A single arginine stands out on this patch of the target, the only basic side chain among acidic, small polar and hydrophobic neighbours. The target is a glutaredoxin-like domain-containing protein from Actinomycetes, and the binder is a nanobody. All structures and outcomes here are computed, with binding predicted from how a model scores the interface.

Target sequence: MNDQSGDSTAEASTAPATTAPVTVTLMVRRTCGSCARVREQISPVCAALGVRLEVVDVDAETALAVEFGDRVPVVLVDDEEIACWEIDDEELEDAVRAARAARA

Starting nanobody: EVQLVESGGGLVQPGGSLRLSCAASGFTISDYAMSWVRQAPGKGLEWIGRIRSGLGPLYNPSLESLVTISRDNSKNTLYLQMNSLRAEDTATYYCARGSPASIGANIKRLDYWGQGTTVTVSS

Structure prediction before any mutation:
């Protein structure tokens, strides 16, 4: 009964389950020449993996522009930056699989 | 001081509807991704969805037909509308906030949590 530290523990049953979809986010800027190329590269990878790709214009919000704007395109998996400017397909696939395993 | 206070929980019959509120103080909710998360008794945390300015709401696909997240920035308040409630929707419901650069899609990135409000769905 005493759940503590955001975790588990009604005794014998139960790893806690976290059930959110894995999301891939691509941070972009309208002035970014390579952002379209990276979007086109990773869109089919996300489709094949069955994960959502969310494309975010960093200039929609000041906090995003400050954090990511000088480094676009930035690839995040579950809100964690995996790469900027370039990513290999395998690197993205590995990050998505790791995020799925962490949720299990 | 950052505080989130959920309210609106209670006992409701199956098939009913309920709107939960989350009053925020110490920060402006429109500057952050704001999320709802629930925990059924004896179970793990289940992310319901988030809302963020500049992005539309994002929902857990298993719940998307049952829930709507909205906010009222003038009241600094986040809402969760739930419809067609079932016994399995019995849980404590939390609102939560991440950092300014978080998009709110990962429970592990949520750094401020309310105390929760309990919803019980029972005949």
């Amino acid at each position: 009964m005493n759940d503590q530290s955001g975790d588990s523990t009604a005794e014998a049953s139960t790893a806690p389950a976290t059930t959110a979809p894995v999301t891939v986010t691509l941070m972009v800027r309208r002035t970014c020449g390579s952002c379209a190329r990276v979007r086109e590269q990773i869109s089919p990878v996300c489709a094949a993996l069955g994960v959502r790709l969310e494309v975010v214009d960093v200039d929609a919000e000041t906090a995003l522009a400050v954090e990511f704007g000088d480094r676009v395109p930035v690839v995040l998996v579950d809100d964690e930056e995996i790469a900027c400017w370039e990513i290999d397909d395998e690197e993205l696939e590995d990050a998505v699989r790791a995020a799925r395993a962490a949720r299990a | 001081e950052v505080q989130l206070v959920e309210s609106g929980g209670g006992l409701v019959q199956p098939g009913g509807s309920l709107r939960l509120s989350c009053a925020a103080s110490g920060f402006t909710i429109s500057d952050y991704a704001m999320s709802w998360v629930r925990q059924a008794p004896g179970k793990g945390l289940e992310w319901i969805g988030r809302i963020r300015s500049g992005l539309g709401p994002l929902y857990n696909p298993s719940l998307e037909s049952l829930v709507t997240i909205s906010r009222d920035n003038s009241k600094n308040t986040l809402y969760l509308q739930m419809n067609s409630l079932r016994a399995e929707d019995t849980a404590t419901y939390y609102c939560a906030r991440g950092s300014p650069a978080s998009i709110g899609a990962n429970i592990k990135r949520l750094d401020y949590w309310g105390q929760g409000t309990t919803v019980t769905v029972s005949s």

Residues are numbered sequentially along each chain, not by an antibody scheme. The target's arginine is R52, and the binder has an R52 of its own. At the start, binder R50 and R52 in CDR2 form salt bridges with target E54 and E61, respectively. CDR3 gathers around target D78 and D79, while the framework meets the target loop at T19 to P21. Each variant is compared with the parent sequence, the best design up to that point.

The first variant, R52N, ranks lower than the starting design. The binder's arginine lies against target E61 and L64 and pairs with the charge of E61. Asparagine is shorter and neutral, and the model cannot place this variant reliably, plausibly because the salt bridge is gone.

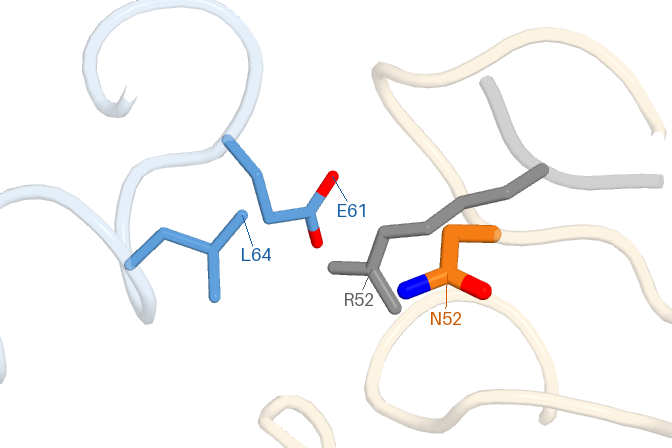
R52N beside target E61 and L64, with the old side chain in gray, the new one in orange and target residues in blue. Here and below, any dashes link polar atoms that lie close in one sampled model; the description keeps to bonds found in a majority of the models.

P100R, in CDR3, scores below the parent sequence. The proline only grazes target A63 and L64, yet with arginine no dependable binding arrangement emerges. Proline's rigid ring may help shape the loop, or arginine may be too bulky here.

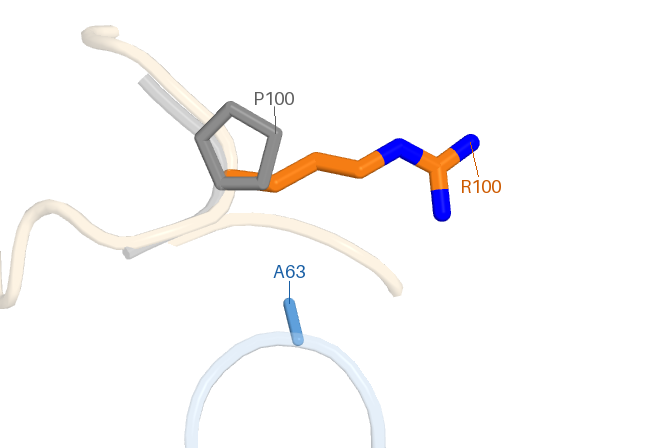
P100R shown with target A63.

L55V/A105L ranks better and becomes the parent sequence. Where the alanine makes only glancing contact, L105 rests against target A20, T23 and D78 and forms a backbone hydrogen bond to D79. Binder position 55 moves from target V56 to E54, and the whole nanobody shifts, drawing its R52 against target V56. Leucine may fill space that alanine leaves empty, but either substitution could account for the gain.

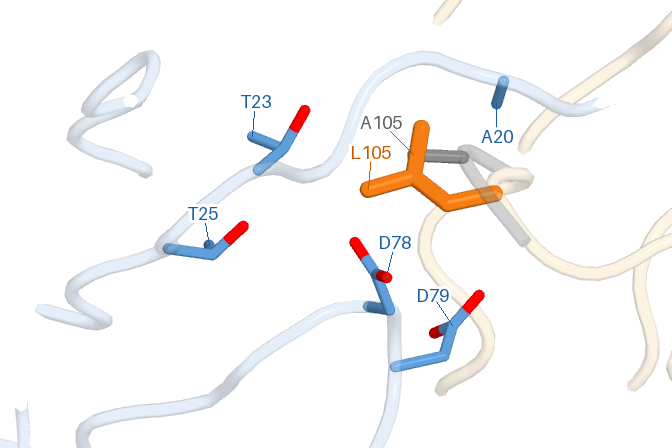
A105L among target A20, T23, T25, D78 and D79.

With I103L, the design ranks far higher, and the substitution is carried forward. Leucine keeps the contacts with target T25 and D79 and also reaches M27. The binder repositions, bringing its A101 onto target A63 while its S102 and G104 give up hydrogen bonds to D79. The two side chains are isomers, so shape is the likely cause: leucine branches one carbon farther from the backbone.

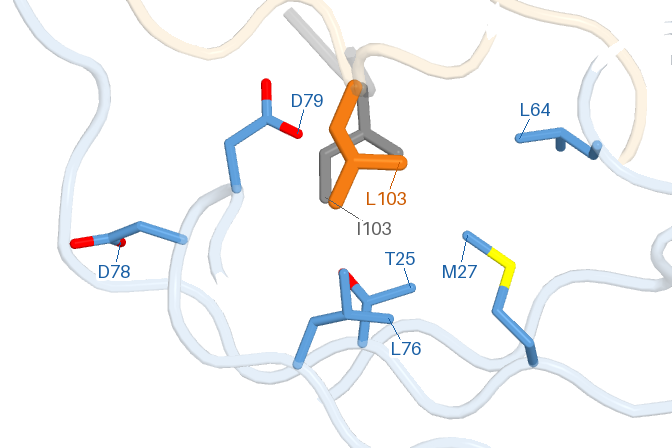
I103L with target T25, M27, L64, L76, D78 and D79.

V55N/L58E is far inferior by the score. Binder L58 lies along target R52, whereas glutamate hydrogen bonds to T23 and comes close to the negative charge of target E54. Position 55 makes little contact before or after, and the pose moves. Charge repulsion and lost nonpolar packing are plausible causes, though the pair is not separated.

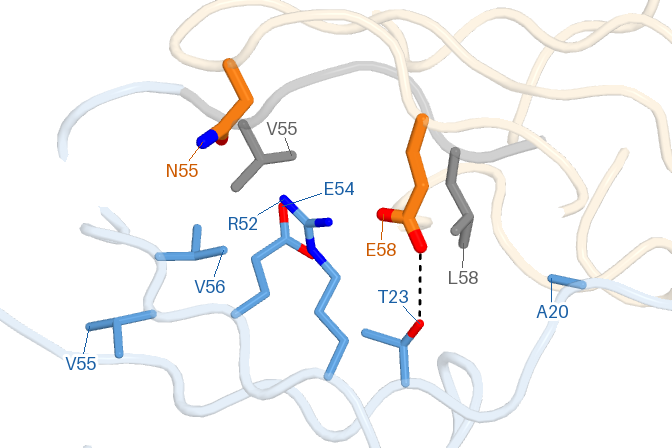
L58E and V55N with target A20, T23, R52, E54, V55 and V56.

The variant I107V/R109K ranks worse. Valine preserves both the packing and the backbone pairing with target T18. Lysine trades the salt bridge with target D79 for one with E80, and hydrogen bonds to the D79 backbone. Elsewhere, binder L105 leaves target D78 and binder S53 loses its bond to E61, so the cost may be indirect.

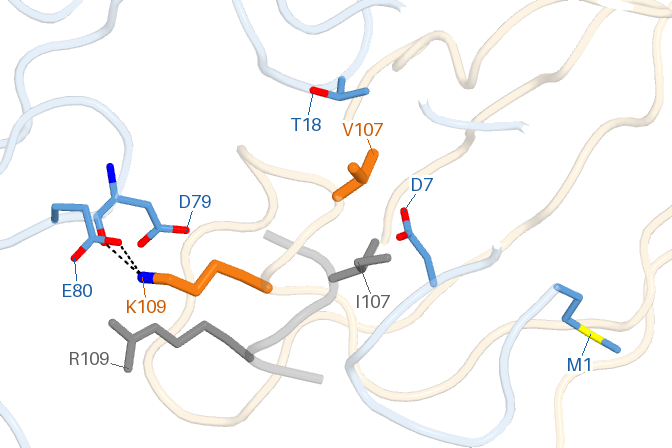
R109K and I107V with target M1, D7, T18, D79 and E80.

Y32L/R52E is much less likely to bind, by the model, which finds no convincing placement for it. Binder Y32 only brushes target E61, but binder R52 forms a salt bridge with it. Turning that attraction into repulsion is the likelier problem, although the CDR1 substitution may contribute.

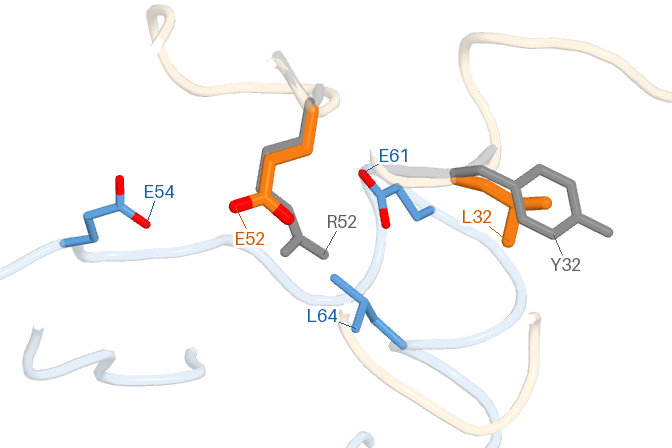
R52E and Y32L laid onto the parent sequence's pose, with target E54, E61 and L64.

G56P/R109S scores above the parent sequence and replaces it. The glycine hardly meets target R52, while P56 makes a backbone hydrogen bond to it. Serine gives up the salt bridge with target D79 and finds no lasting partner. Binder L103 settles onto target L76, losing T25 and its backbone bond to D79. Proline may hold CDR2 in a useful shape, but the gain belongs to the pair.

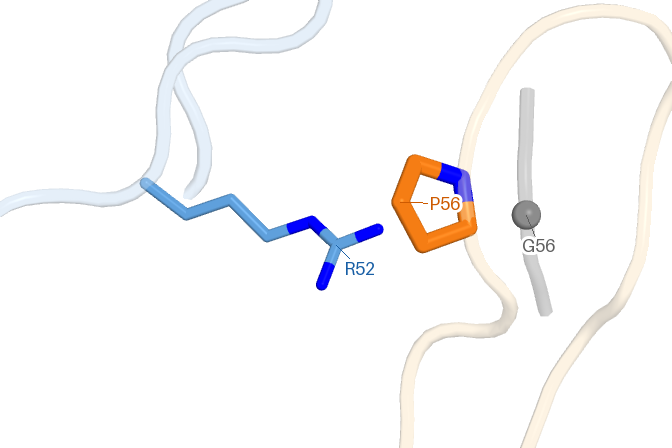
G56P beside target R52.

L103V ranks far lower. Valine still touches target L76 and adds contacts with T25 and D79, but the nanobody shifts, and its framework residues E46 and W47 lose contacts with target P16, A17 and T18. New CDR1 contacts with target T62 and A63 apparently do not compensate. Valine, like isoleucine, branches next to the backbone, which may seat CDR3 less well. Extra local contacts need not mean a better interface.

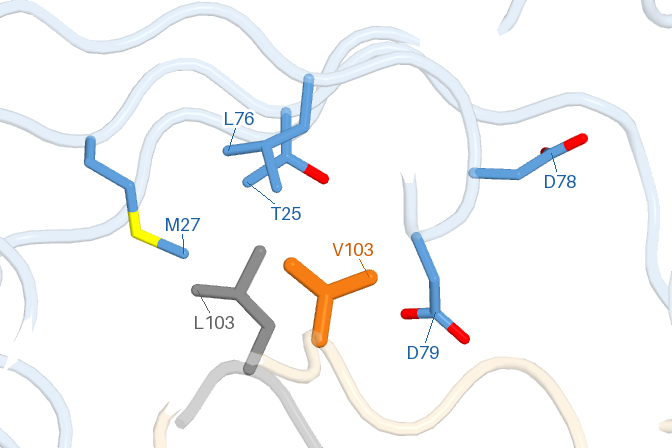
L103V with target T25, M27, L76, D78 and D79.

In CDR1, A33Y scores far below the parent sequence. Both side chains merely skim target E61, so the contacts do not explain the drop. One possibility is that the large ring crowds the binder's own loops.

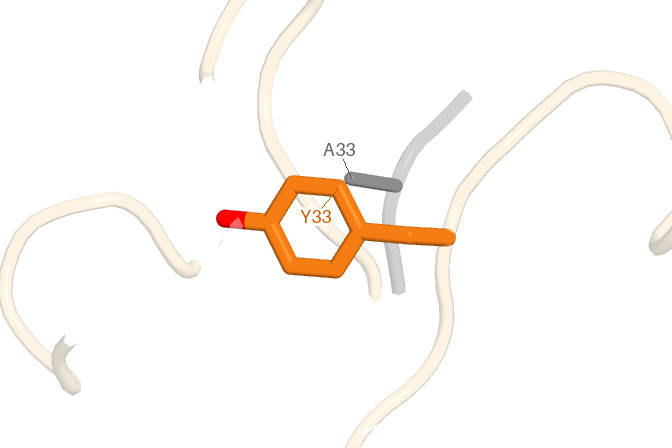
A33Y, with no target residue near enough to be drawn.

R50W/R52K ranks much worse and yields no trustworthy complex. The binder's arginines pair with target E54 and E61. Tryptophan cannot make such a bridge, and lysine keeps the charge but has less reach and lacks arginine's flat, hydrogen-bonding head. Any relief from removing a positive charge near target R52 seems to be outweighed.

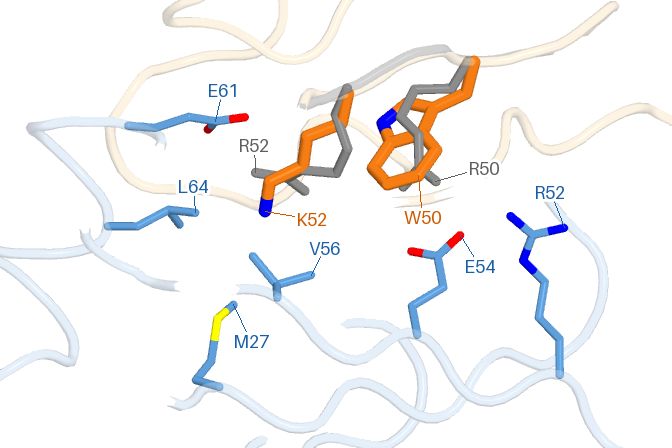
R52K and R50W laid onto the parent sequence's pose, with target M27, R52, E54, V56, E61 and L64.

V55L/L105A, which restores two starting residues, is far less likely to bind according to the model. In the parent sequence, binder V55 rests on target E54, and L105 contacts A20, T23 and D78 while pairing backbones with A20. The reverted design cannot be positioned with confidence. This supports the earlier pair of substitutions, still without telling which matters more.

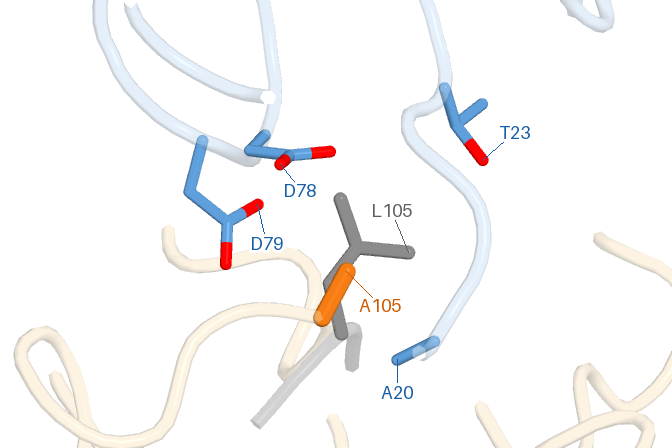
L105A with target A20, T23, D78 and D79.

For R52H/N106V, the ranking is far lower, and the binding arrangement is uncertain. Histidine, short and mostly uncharged, is unlikely to sustain the bridge to target E61. Valine has no polar group to replace the hydrogen bond from binder N106 to target T19. Either loss could matter.

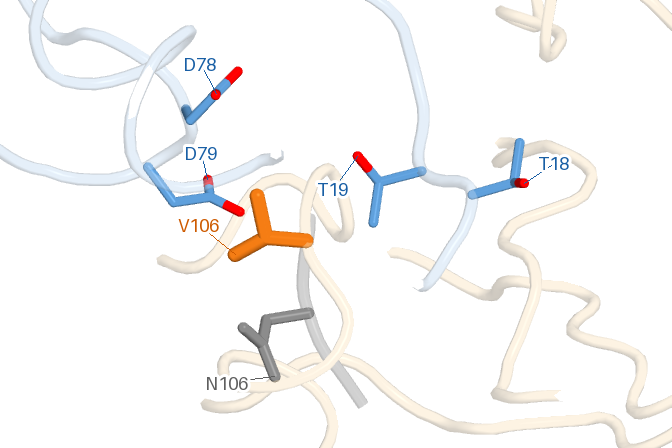
N106V with target T18, T19, D78 and D79.

L58I/L103V is inferior by the score. Isoleucine stays on target R52 and exchanges A20 for P21, while valine leaves target L76 for D78 and D79. Binder P56 loses its bond to target R52, and binder E46 comes away from P16. The result fits a poor match for valine at 103, though the drop is smaller than with L103V alone.

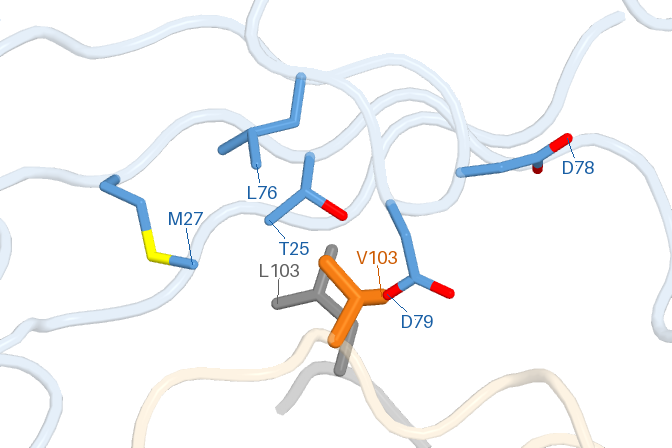
L103V in this double variant, with target T25, M27, L76, D78 and D79.

P57D ranks far worse. The proline scarcely touches target R52, and aspartate makes no stable contact despite that nearby positive charge. Binder L103 regains target T25 and M27, but binder P56, W47 and A101 lose their contacts with target R52, T18 and A63, respectively. P57 probably serves by shaping the backbone.

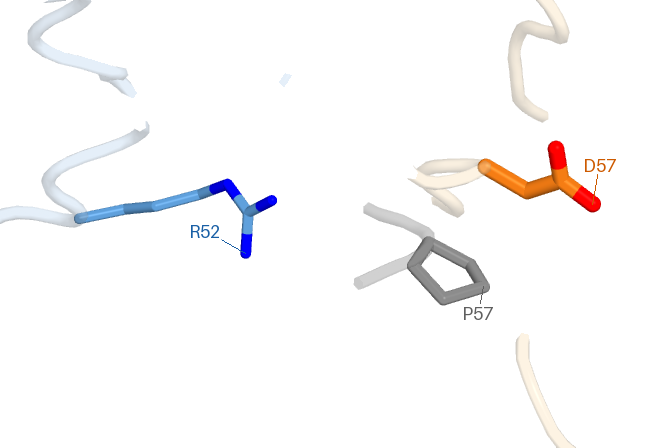
P57D beside target R52.

P56Q/L103N scores about level with the parent sequence, which is retained. Glutamine keeps the backbone hydrogen bond to target R52, so that bond does not require proline. Asparagine replaces packing on target L76 with hydrogen bonds to D78 and D79. It branches at the same carbon as leucine, suggesting that shape may count for more than hydrophobicity at 103.

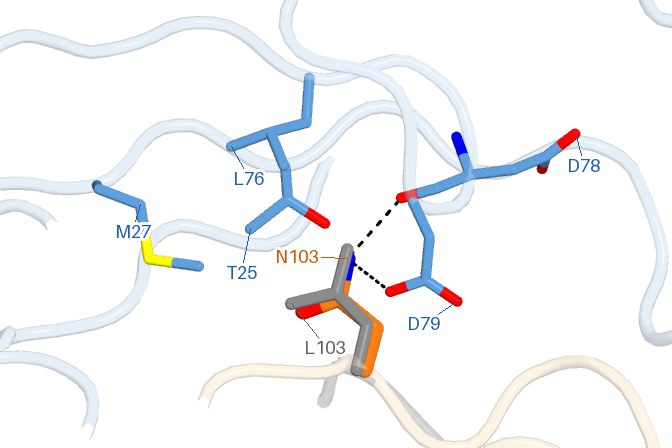
L103N with target T25, M27, L76, D78 and D79.

N106D leaves the ranking essentially unchanged and is not adopted. The hydrogen bond to target T19 gives way to simple packing, and binder W47 also comes against T19. That hydrogen bond appears to be replaceable.

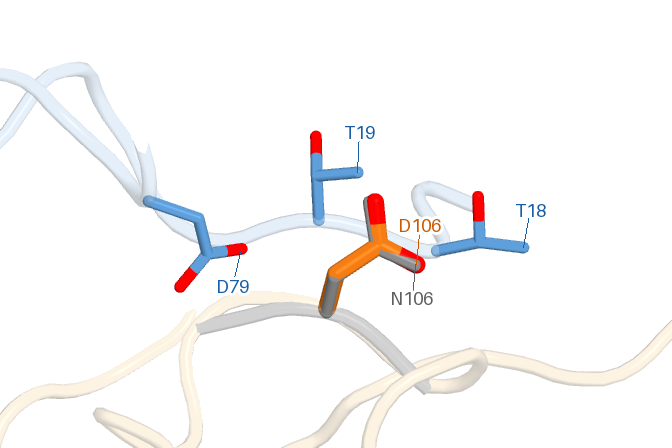
N106D with target T18, T19 and D79.

A33D ranks about the same, so the parent sequence stays. Aspartate, like alanine, has only marginal contact with target E61. Set beside A33Y, this suggests that position 33 is more sensitive to bulk than to charge.

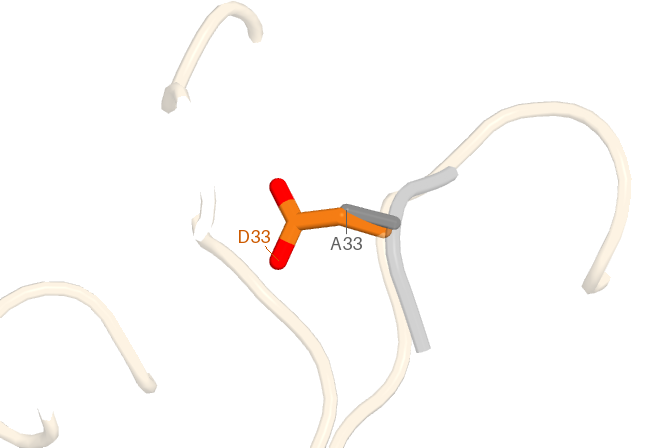
A33D, with no target residue within drawing range.

S30N/Y32W scores on a par with the parent sequence and is not kept. Both positions remain at the fringe, near target A60 and E61. Binder D31 gains contact with target E61 and hydrogen bonds to T62, with no evident benefit.

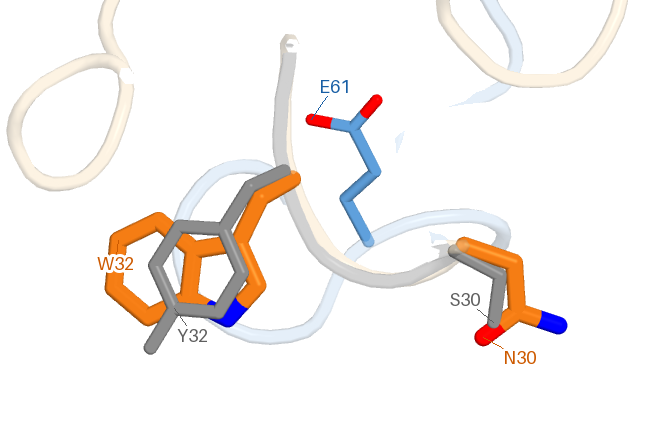
S30N and Y32W with target E61.

The best design overall carries L55V/G56P/I103L/A105L/R109S. It ranks far higher than the starting nanobody, and its interface is predicted with confidence.

Final sequence: EVQLVESGGGLVQPGGSLRLSCAASGFTISDYAMSWVRQAPGKGLEWIGRIRSGVPPLYNPSLESLVTISRDNSKNTLYLQMNSLRAEDTATYYCARGSPASLGLNIKSLDYWGQGTTVTVSS

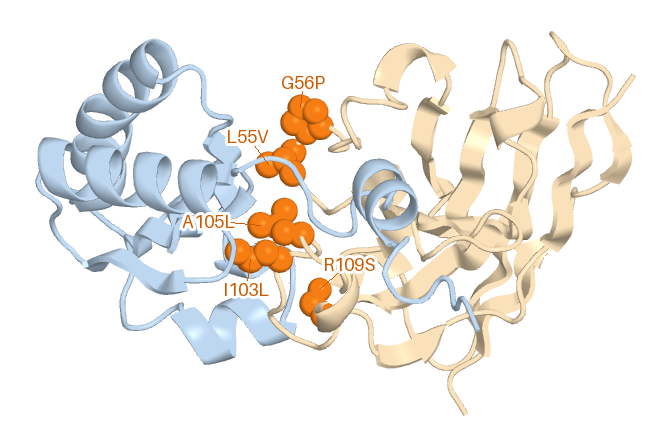
The whole final complex, with the target in pale blue, the binder in pale orange and side chains that differ from the start as orange spheres.

For this target, the predictions favor arginines at binder positions 50 and 52, facing target E54 and E61. Every variant that replaces binder R52 ranks lower, although only R52N tests it alone. The rest of CDR2 does well with valine at 55, prolines at 56 and 57, and leucine at 58. It meets the target's lone arginine through nonpolar packing and a backbone hydrogen bond, and variants that offer an acid at 57 or 58 rank far lower.

In CDR3, the predictions favor leucine at 103, against target L76, and leucine at 105, tested only together with V55, across target A20, T23 and D78. Asparagine at 103 is tolerated alongside P56Q. Binder W47, L105 and I107 pair backbones with the target loop from A17 to A20, and the design can do without a salt bridge from 109. Positions 30, 32 and 106 accept similar side chains. The changes to avoid, by the model, are loss of the CDR2 arginines, acids at 57 or 58, branching next to the backbone at 103, a bulky ring at 33, and arginine in place of P100.